Target, exosporium protein C from Paenibacillaceae (possibly one domain of it): MTQLLDARTSTNITLATPLFPVDSFLFQNPTLVGQIGLNVAADTEGVIRVKLEGQIGVFIVAENAFSPVMQITIVRGDQPTDPLVSTTFVQFLPAEVGPKSIAIEAADFNVQAPESGVLVYTMYATSQSEDMGRPGPECLTGVAVTD

Starting binder, a 71-residue minibinder: SEYFDLSGNAKVFMIVNGQQYQILEAEDEDGILTLKLENDDEEIEDEIIDDGARQMILNVLRKIDEAEDDN

Predicted structure:
Amino acid sequence: MTQLLDARTSTNITLATPLFPVDSFLFQNPTLVGQIGLNVAADTEGVIRVKLEGQIGVFIVAENAFSPVMQITIVRGDQPTDPLVSTTFVQFLPAEVGPKSIAIEAADFNVQAPESGVLVYTMYATSQSEDMGRPGPECLTGVAVTD
Amino acid sequence: SEYFDLSGNAKVFMIVNGQQYQILEAEDEDGILTLKLENDDEEIEDEIIDDGARQMILNVLRKIDEAEDDN
């Protein structure tokens, strides 16, 4: 029988930041855009599965000569080098500008119950283009279950 | 030239027209990156992306391939 272990939503970055301070752009270095900690007891029995959903509001500030590409990565852990759960690329048309809402989903299977009792997932975003603003919202949701 | 079979890991995706699709295969040949997605046999080629975008994708694929060799 499937049992719910925990469900969490990260604290969002809302559209409170004025567009385009230097640290409001996604470029090259992975930027943390969501993080959750799911309560999963270390003695949890059964096969642990986690369903993840992410939402990132971005803004393309200018047309590009080539298609801009954005990357969204979810890891199991709190570091960019922790085990990969998913990575998703987003390609935009060269002429695209303005606000974009990006939604992703991912699943993590055969998860080991953490000794700490807390199962951490972190979402990172970056872009190859210098023209990708991050006005938000930014949201990571996770639901952990066991069978 | 580099080739990646991604069909077995279900970890690498691409969003096309607001829909998220698994990337099943990737090939970089002569500076042209070709991706095969799970949607209706459609392939996406990189003729309109620059080298920086191509390298960003390839770097991820290489890391995944390296991690699979450790398993």
């Amino acid at each position: 029988m499937t049992q719910l272990l925990d469900a969490r939503t990260s604290t969002n970055i809302t559209l409170a930041t004025p567009l385009f301070p230097v640290d409001s752009f996604l470029f090259q270095n992975p930027t943390l855009v969501g993080q959750i900690g799911l309560n999963v007891a270390a003695d949890t029995e059964g096969v642990i599965r986690v369903k993840l959903e992410g939402q990132i509001g971005v803004f393309i500030v200018a047309e590009n000569a080539f298609s801009p590409v954005m990357q969204i990565t979810i890891v199991r852990g709190d570091q960019p080098t922790d085990p990969l759960v998913s990575t998703t690329f987003v390609q935009f048309l060269p002429a695209e500008v303005g606000p974009k809402s990006i939604a992703i989903e991912a699943a993590d299977f055969n998860v080991q119950a953490p000794e700490s009792g807390v199962l951490v997932y972190t979402m990172y975003a970056t872009s190859q283009s210098e023209d990708m603003g991050r006005p938000g919202p930014e949201c990571l949701t996770g639901v952990a279950v066991t069978d | 030239s580099e080739y990646f079979d991604l069909s077995g890991n279900a970890k690498v995706f691409m969003i096309v027209n607001g829909q998220q699709y698994q990337i099943l295969e990737a090939e970089d040949e002569d500076g042209i990156l070709t991706l095969k997605l799970e949607n209706d046999d459609e392939e996406i080629e990189d003729e309109i992306i620059d080298d920086g975008a191509r390298q960003m994708i390839l770097n991820v694929l290489r890391k995944i391939d390296e991690a699979e060799d450790d398993n």

The site centres on the target's strand from Val85 to Gln91, which pairs with the binder's second strand. The binder's helix lies against target Val69, Gln71, Phe89 and Gln128. Residues named here belong to the binder up to number 64 and to the target from 66 onward. All structures and binding outcomes are computed, not measured.

## Mutant 1

Problem: Do methionine in place of Ile23 and proline in place of Asp50 improve binding?

Solution: No, predicted binding is poorer. Position 23 only grazes target Phe89 either way. Proline still touches Phe66 and adds Ser67, but loses aspartate's hydrogen bond to Gln128, a plausible cause.

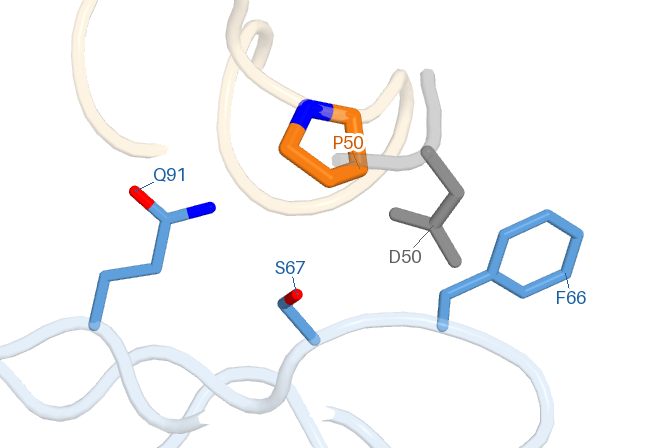
Proline in place of Asp50 near target Phe66, Ser67 and Gln91, with the old side chain gray, the new orange and the target blue. These views use one predicted model apiece and draw its polar contacts as dashes; the description keeps to bonds found in a majority of the models.

## Mutant 2

Problem: True or false: serine in place of both Ile49 and Met56 weakens binding.

Solution: False; predicted binding barely shifts. Loop residue 49 lets go of target Gln91, and helix residue 56 largely withdraws from Val69, Gln71 and Gln128. The contacts do not explain this tolerance.

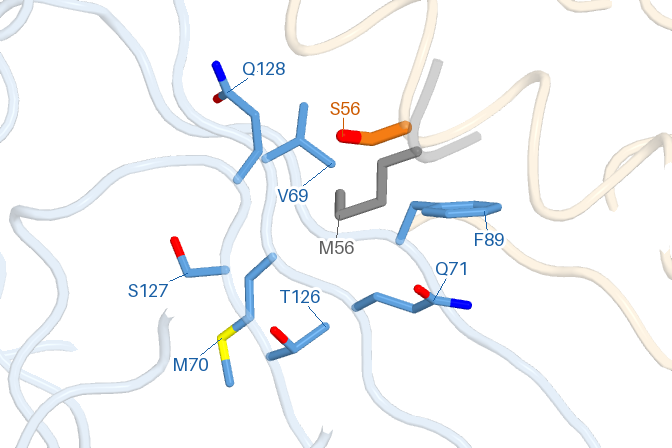
Serine in place of Met56, with target Val69, Gln71, Phe89 and Gln128.

## Mutant 3

Problem: How would you categorise valine in place of Gly52 with histidine in place of Ile57?

Solution: Strongly affinity-reducing, as modelled. Valine reaches target Phe89, but histidine loses isoleucine's contact with that ring, and the binder shifts position. Either helix substitution could be responsible.

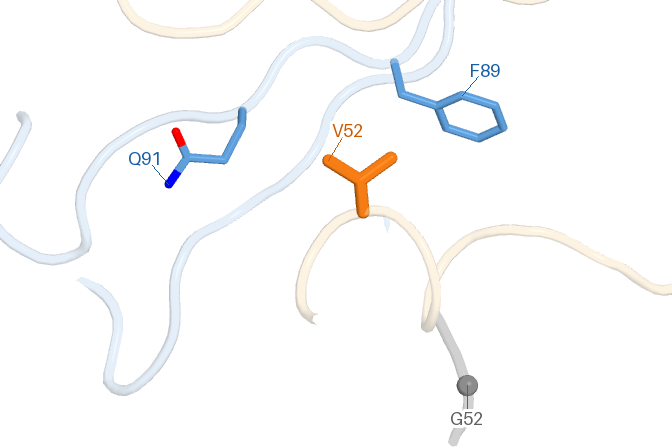
Valine in place of Gly52, with target Phe89 and Gln91.

## Mutant 4

Problem: Rank arginine in place of Gln20, plus valine in place of Ile48, against the best design so far.

Solution: They are predicted to be equivalent. Arginine keeps the hydrogen bond to target Glu105's backbone but gives up Thr88 and Ile104. Valine preserves the backbone bond to Ser67.

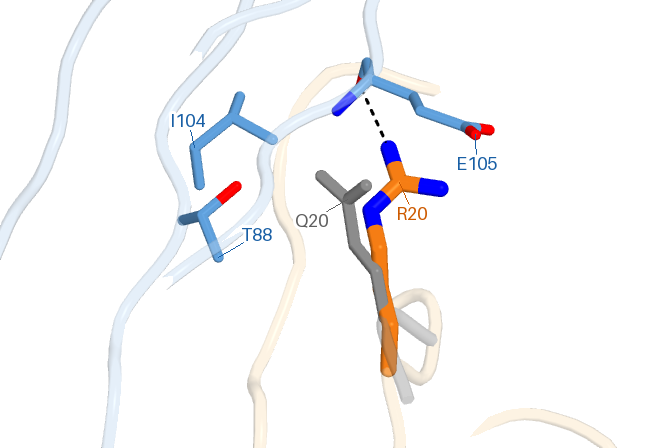
Arginine in place of Gln20, with target Thr88, Ile104 and Glu105.

## Mutant 5

Problem: Do methionine in place of Phe13 and threonine in place of Ile57 make a better binder?

Solution: No, a poorer one is predicted. Methionine maintains the strand pairing but loses target Ser86. Threonine still meets Phe89, though its polar hydroxyl may suit that ring less well.

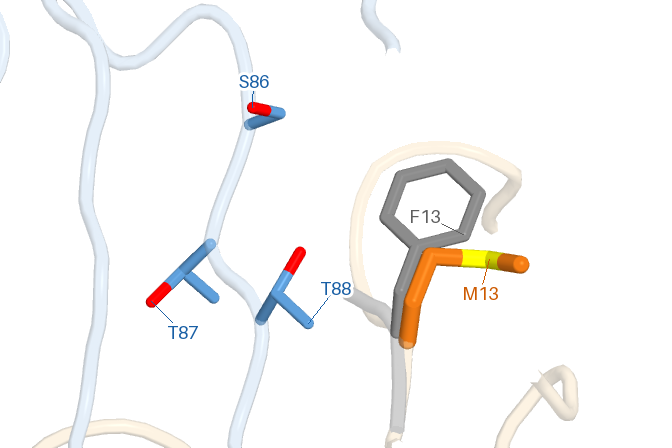
Methionine in place of Phe13, with target Ser86, Thr87 and Thr88.

## Mutant 6

Problem: True or false: serine in place of Gln20 weakens binding.

Solution: False; computed binding hardly moves. The short serine loses target Thr88, Ile104 and Glu105, suggesting that these third-strand contacts are dispensable.

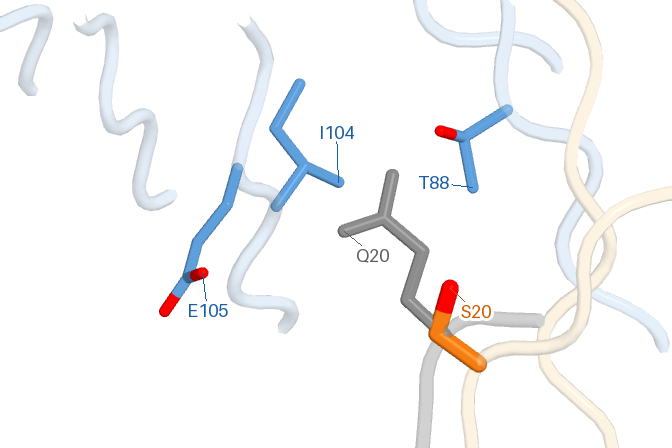
Serine in place of Gln20, with target Thr88, Ile104 and Glu105.

## Mutant 7

Problem: Categorise serine in place of Phe13 with leucine in place of Met14.

Solution: Affinity-neutral, by prediction. Serine keeps the backbone bonds to target Thr87 and Phe89, while leucine trades Gln91 for Phe89. The strand pairing evidently needs no aromatic ring at 13.

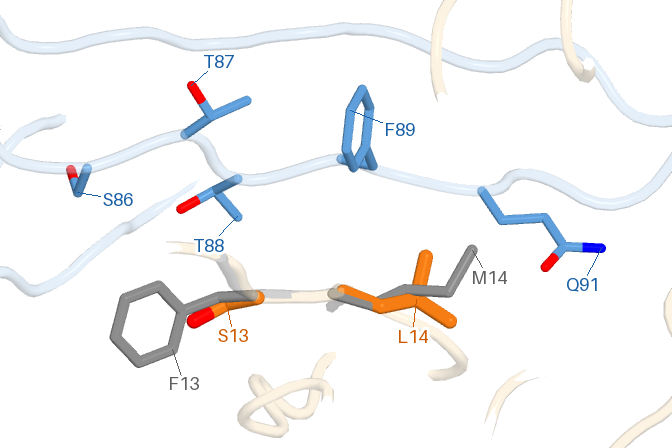
Serine in place of Phe13 and leucine in place of Met14, along target Ser86 to Phe89 and Gln91.

## Mutant 8

Problem: Which binds more strongly, the best design so far or a mutant with only valine in place of Ile48?

Solution: Neither, in the models. Both residues bond to target Ser67 through the backbone, which needs no particular side chain.

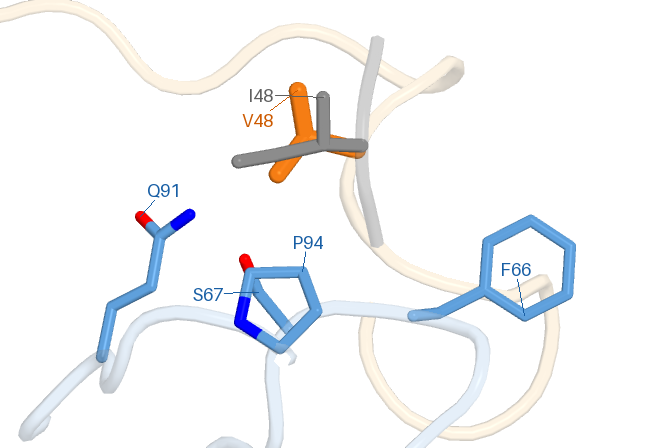
Valine in place of Ile48, with target Phe66, Ser67 and Gln91.

## Mutant 9

Problem: Does isoleucine in place of Ala10 make a better binder?

Solution: Yes, by prediction, and it is carried forward. Alanine has no lasting contact, while the larger loop residue brushes target Leu84. Binder Ile15 and Asp46 gain hydrogen bonds to Gln91, although other contacts lapse. The benefit may be indirect.

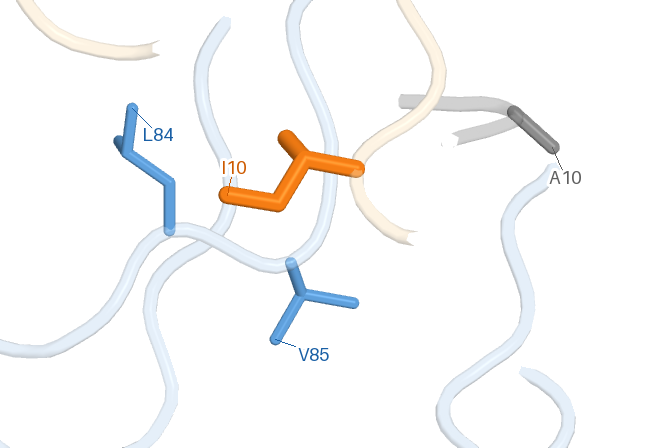
Isoleucine in place of Ala10, with target Leu84 and Val85.

## Mutant 10

Problem: True or false: proline in place of Gly52 weakens binding.

Solution: True, it is predicted to weaken. Where glycine skims target Gln128, proline presses against it and Phe66, but both new bonds to Gln91 disappear. Extra bulk here may unseat the binder.

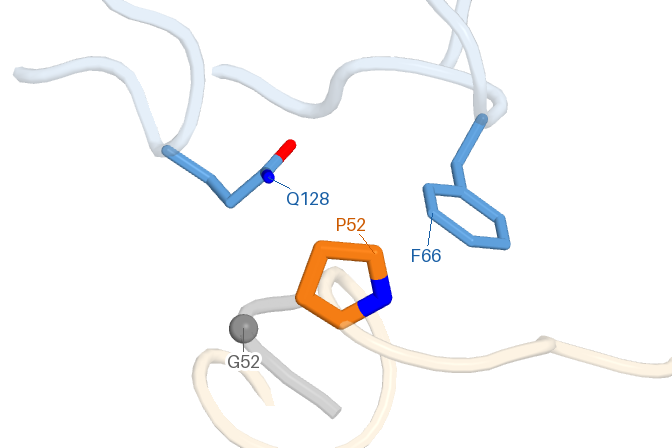
Proline in place of Gly52, with target Phe66 and Gln128.

## Mutant 11

Problem: Categorise serine in place of Ile15.

Solution: Sharply affinity-reducing, as computed. Isoleucine covers target Thr88 and Val90. Serine loses Thr88 and the backbone bond to Gln91, so a large hydrophobic side chain probably secures this end of the strand.

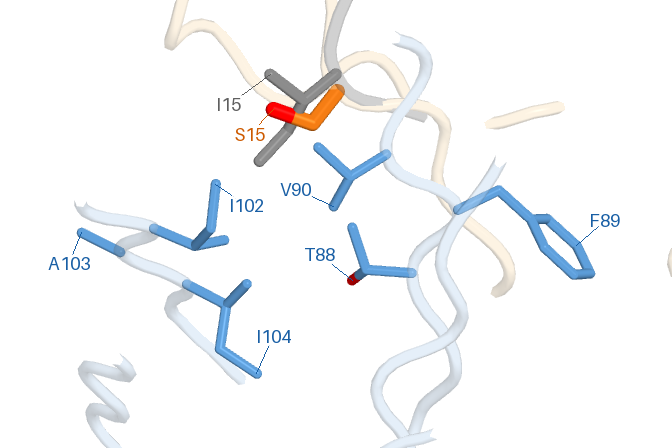
Serine in place of Ile15, with target Thr88, Phe89 and Val90.

## Mutant 12

Problem: Rank histidine in place of Val12, plus arginine in place of Met56, against the best design so far.

Solution: The mutant is predicted to be far weaker. Histidine replaces packing against target Thr87 and Phe89 with a bond to Thr87's backbone. Arginine loses Val69, Gln71, Phe89 and Ser127, keeping only Gln128. Both strip nonpolar cover from Phe89, a likely cost.

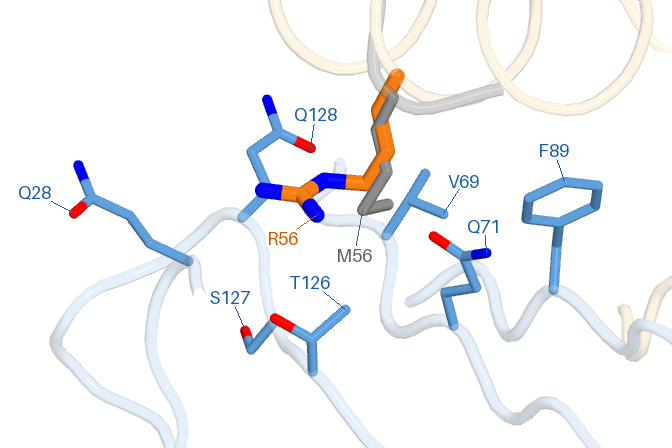
Arginine in place of Met56, with target Val69, Gln71, Phe89, Ser127 and Gln128.

## Mutant 13

Problem: Does threonine in place of Val60 improve binding?

Solution: No, modelled binding is poorer. This helix position still meets target Thr87 and Phe89 and gains a hydrogen bond to Gln71. That bond may not repay the cost of burying a hydroxyl.

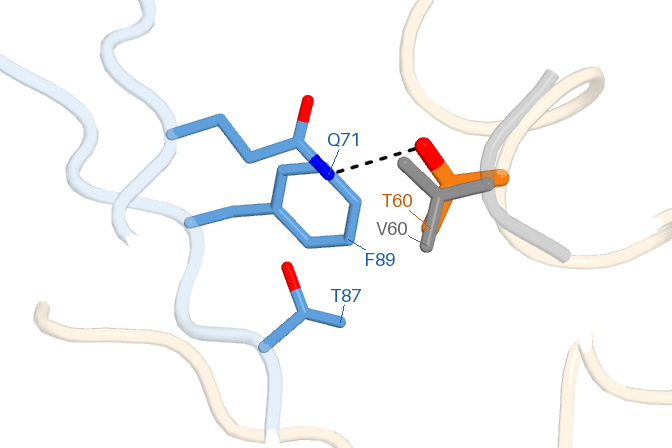
Threonine in place of Val60, with target Gln71, Thr87 and Phe89.

## Mutant 14

Problem: True or false: glutamate in place of Asp46 weakens binding.

Solution: False; the prediction is about level. The longer acid rests against target Gln91 without aspartate's hydrogen bond, so that bond seems optional.

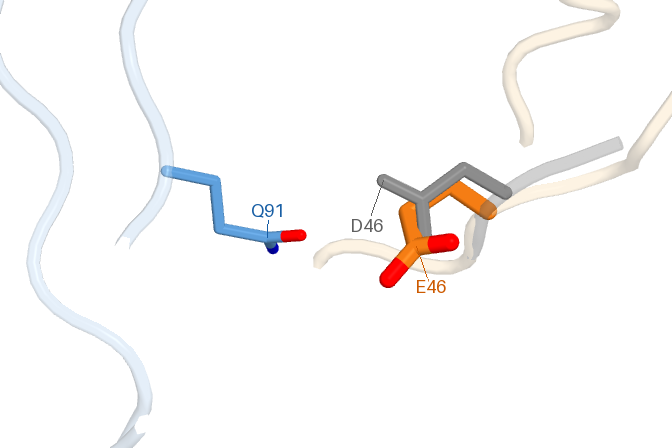
Glutamate in place of Asp46, with target Gln91.

## Mutant 15

Problem: Categorise histidine in place of Asp50.

Solution: Strongly affinity-reducing, by prediction. Like proline earlier, histidine keeps target Phe66 but loses the bond to Gln128. Binder Ala53 also leaves Gln128, and bonds to Gln91 lapse. Aspartate probably anchors the loop leading into the helix.

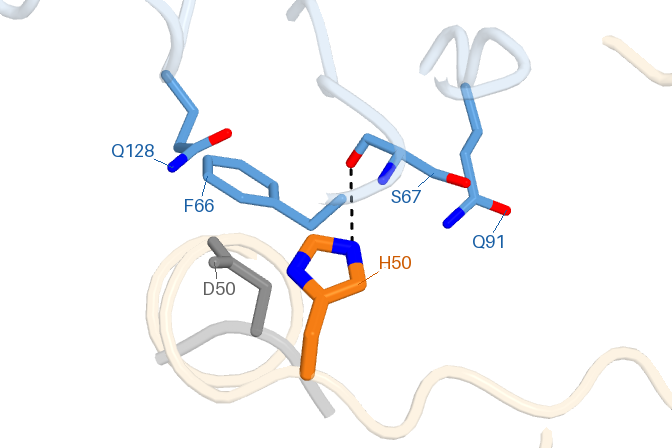
Histidine in place of Asp50, with target Phe66, Ser67, Gln91 and Gln128.

## Mutant 16

Problem: Rank asparagine in place of Val12 against the best design so far.

Solution: The best design so far is predicted to bind more strongly. Asparagine loses target Phe89 and scarcely reaches Thr87. Together with the histidine mutant, this suggests that position 12 needs a nonpolar side chain.

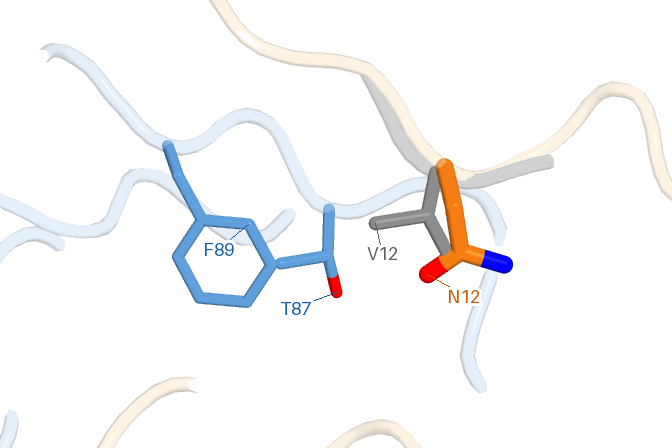
Asparagine in place of Val12, with target Thr87 and Phe89.

## Mutant 17

Problem: Do glutamine in place of Lys11 and arginine in place of Gln20 make a better binder?

Solution: Yes, in the prediction, and both are kept alongside Ile10. Lysine had come to barely graze target Thr87; glutamine bonds to the backbones of Thr87 and Leu84 and nestles against Leu84. Arginine restores the lapsed bond to Glu105's backbone, and binder Ile10 reaches Phe109. The credit cannot be divided between the substitutions.

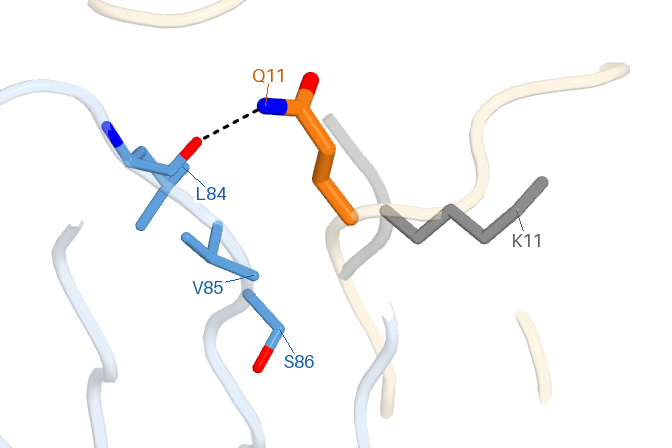
Glutamine in place of Lys11, with target Leu84, Val85 and Ser86.

## Mutant 18

Problem: True or false: proline in place of Arg20 weakens binding.

Solution: True, as modelled. The bond to target Glu105 goes, and binder Gln11 stops packing against Leu84. Since serine was tolerated here without that bond, proline may be distorting the binder's strand.

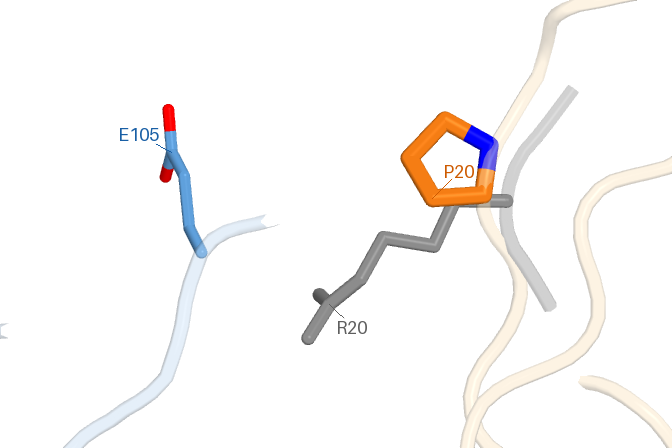
Proline in place of Arg20, with target Glu105.

## Mutant 19

Problem: Categorise threonine in place of Val60, now alongside Gln11 and Arg20.

Solution: Affinity-reducing again, by prediction. Threonine once more bonds to target Gln71 and retains Thr87 and Phe89, while binder Gln11 loses Leu84. The repeat supports a preference for nonpolar valine.

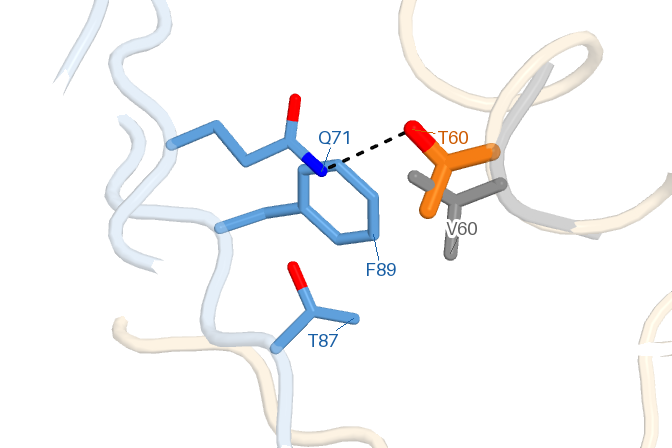
Threonine in place of Val60, with target Gln71, Thr87 and Phe89.

## What the target wants

The best design overall is mutant 17, carrying Ile10, Gln11 and Arg20 and predicted to bind far better than the start: SEYFDLSGNIQVFMIVNGQRYQILEAEDEDGILTLKLENDDEEIEDEIIDDGARQMILNVLRKIDEAEDDN

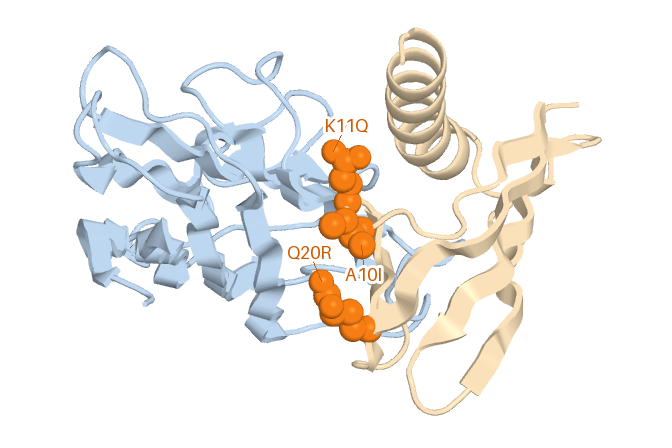
The final complex, with the target pale blue, the binder pale orange and the substituted side chains as orange spheres.

The predictions favor a binder strand paired with target Thr87 to Gln91, with hydrophobic side chains at binder positions 12 and 15. They favor nonpolar cover over target Phe89 from Val12, Val60 and probably Ile57, and aspartate at 50 to bond with Gln128. Near target Leu84 and Phe109 they favor isoleucine at 10, with glutamine at 11 and arginine at 20 helping as a pair.

Binder positions 13, 14, 46, 48 and 49 appear more forgiving, and 56 accepts serine in the one pairing tried. The models argue against polar residues at 12, 15 and 60, proline at 20, replacing Asp50, and adding bulk at Gly52.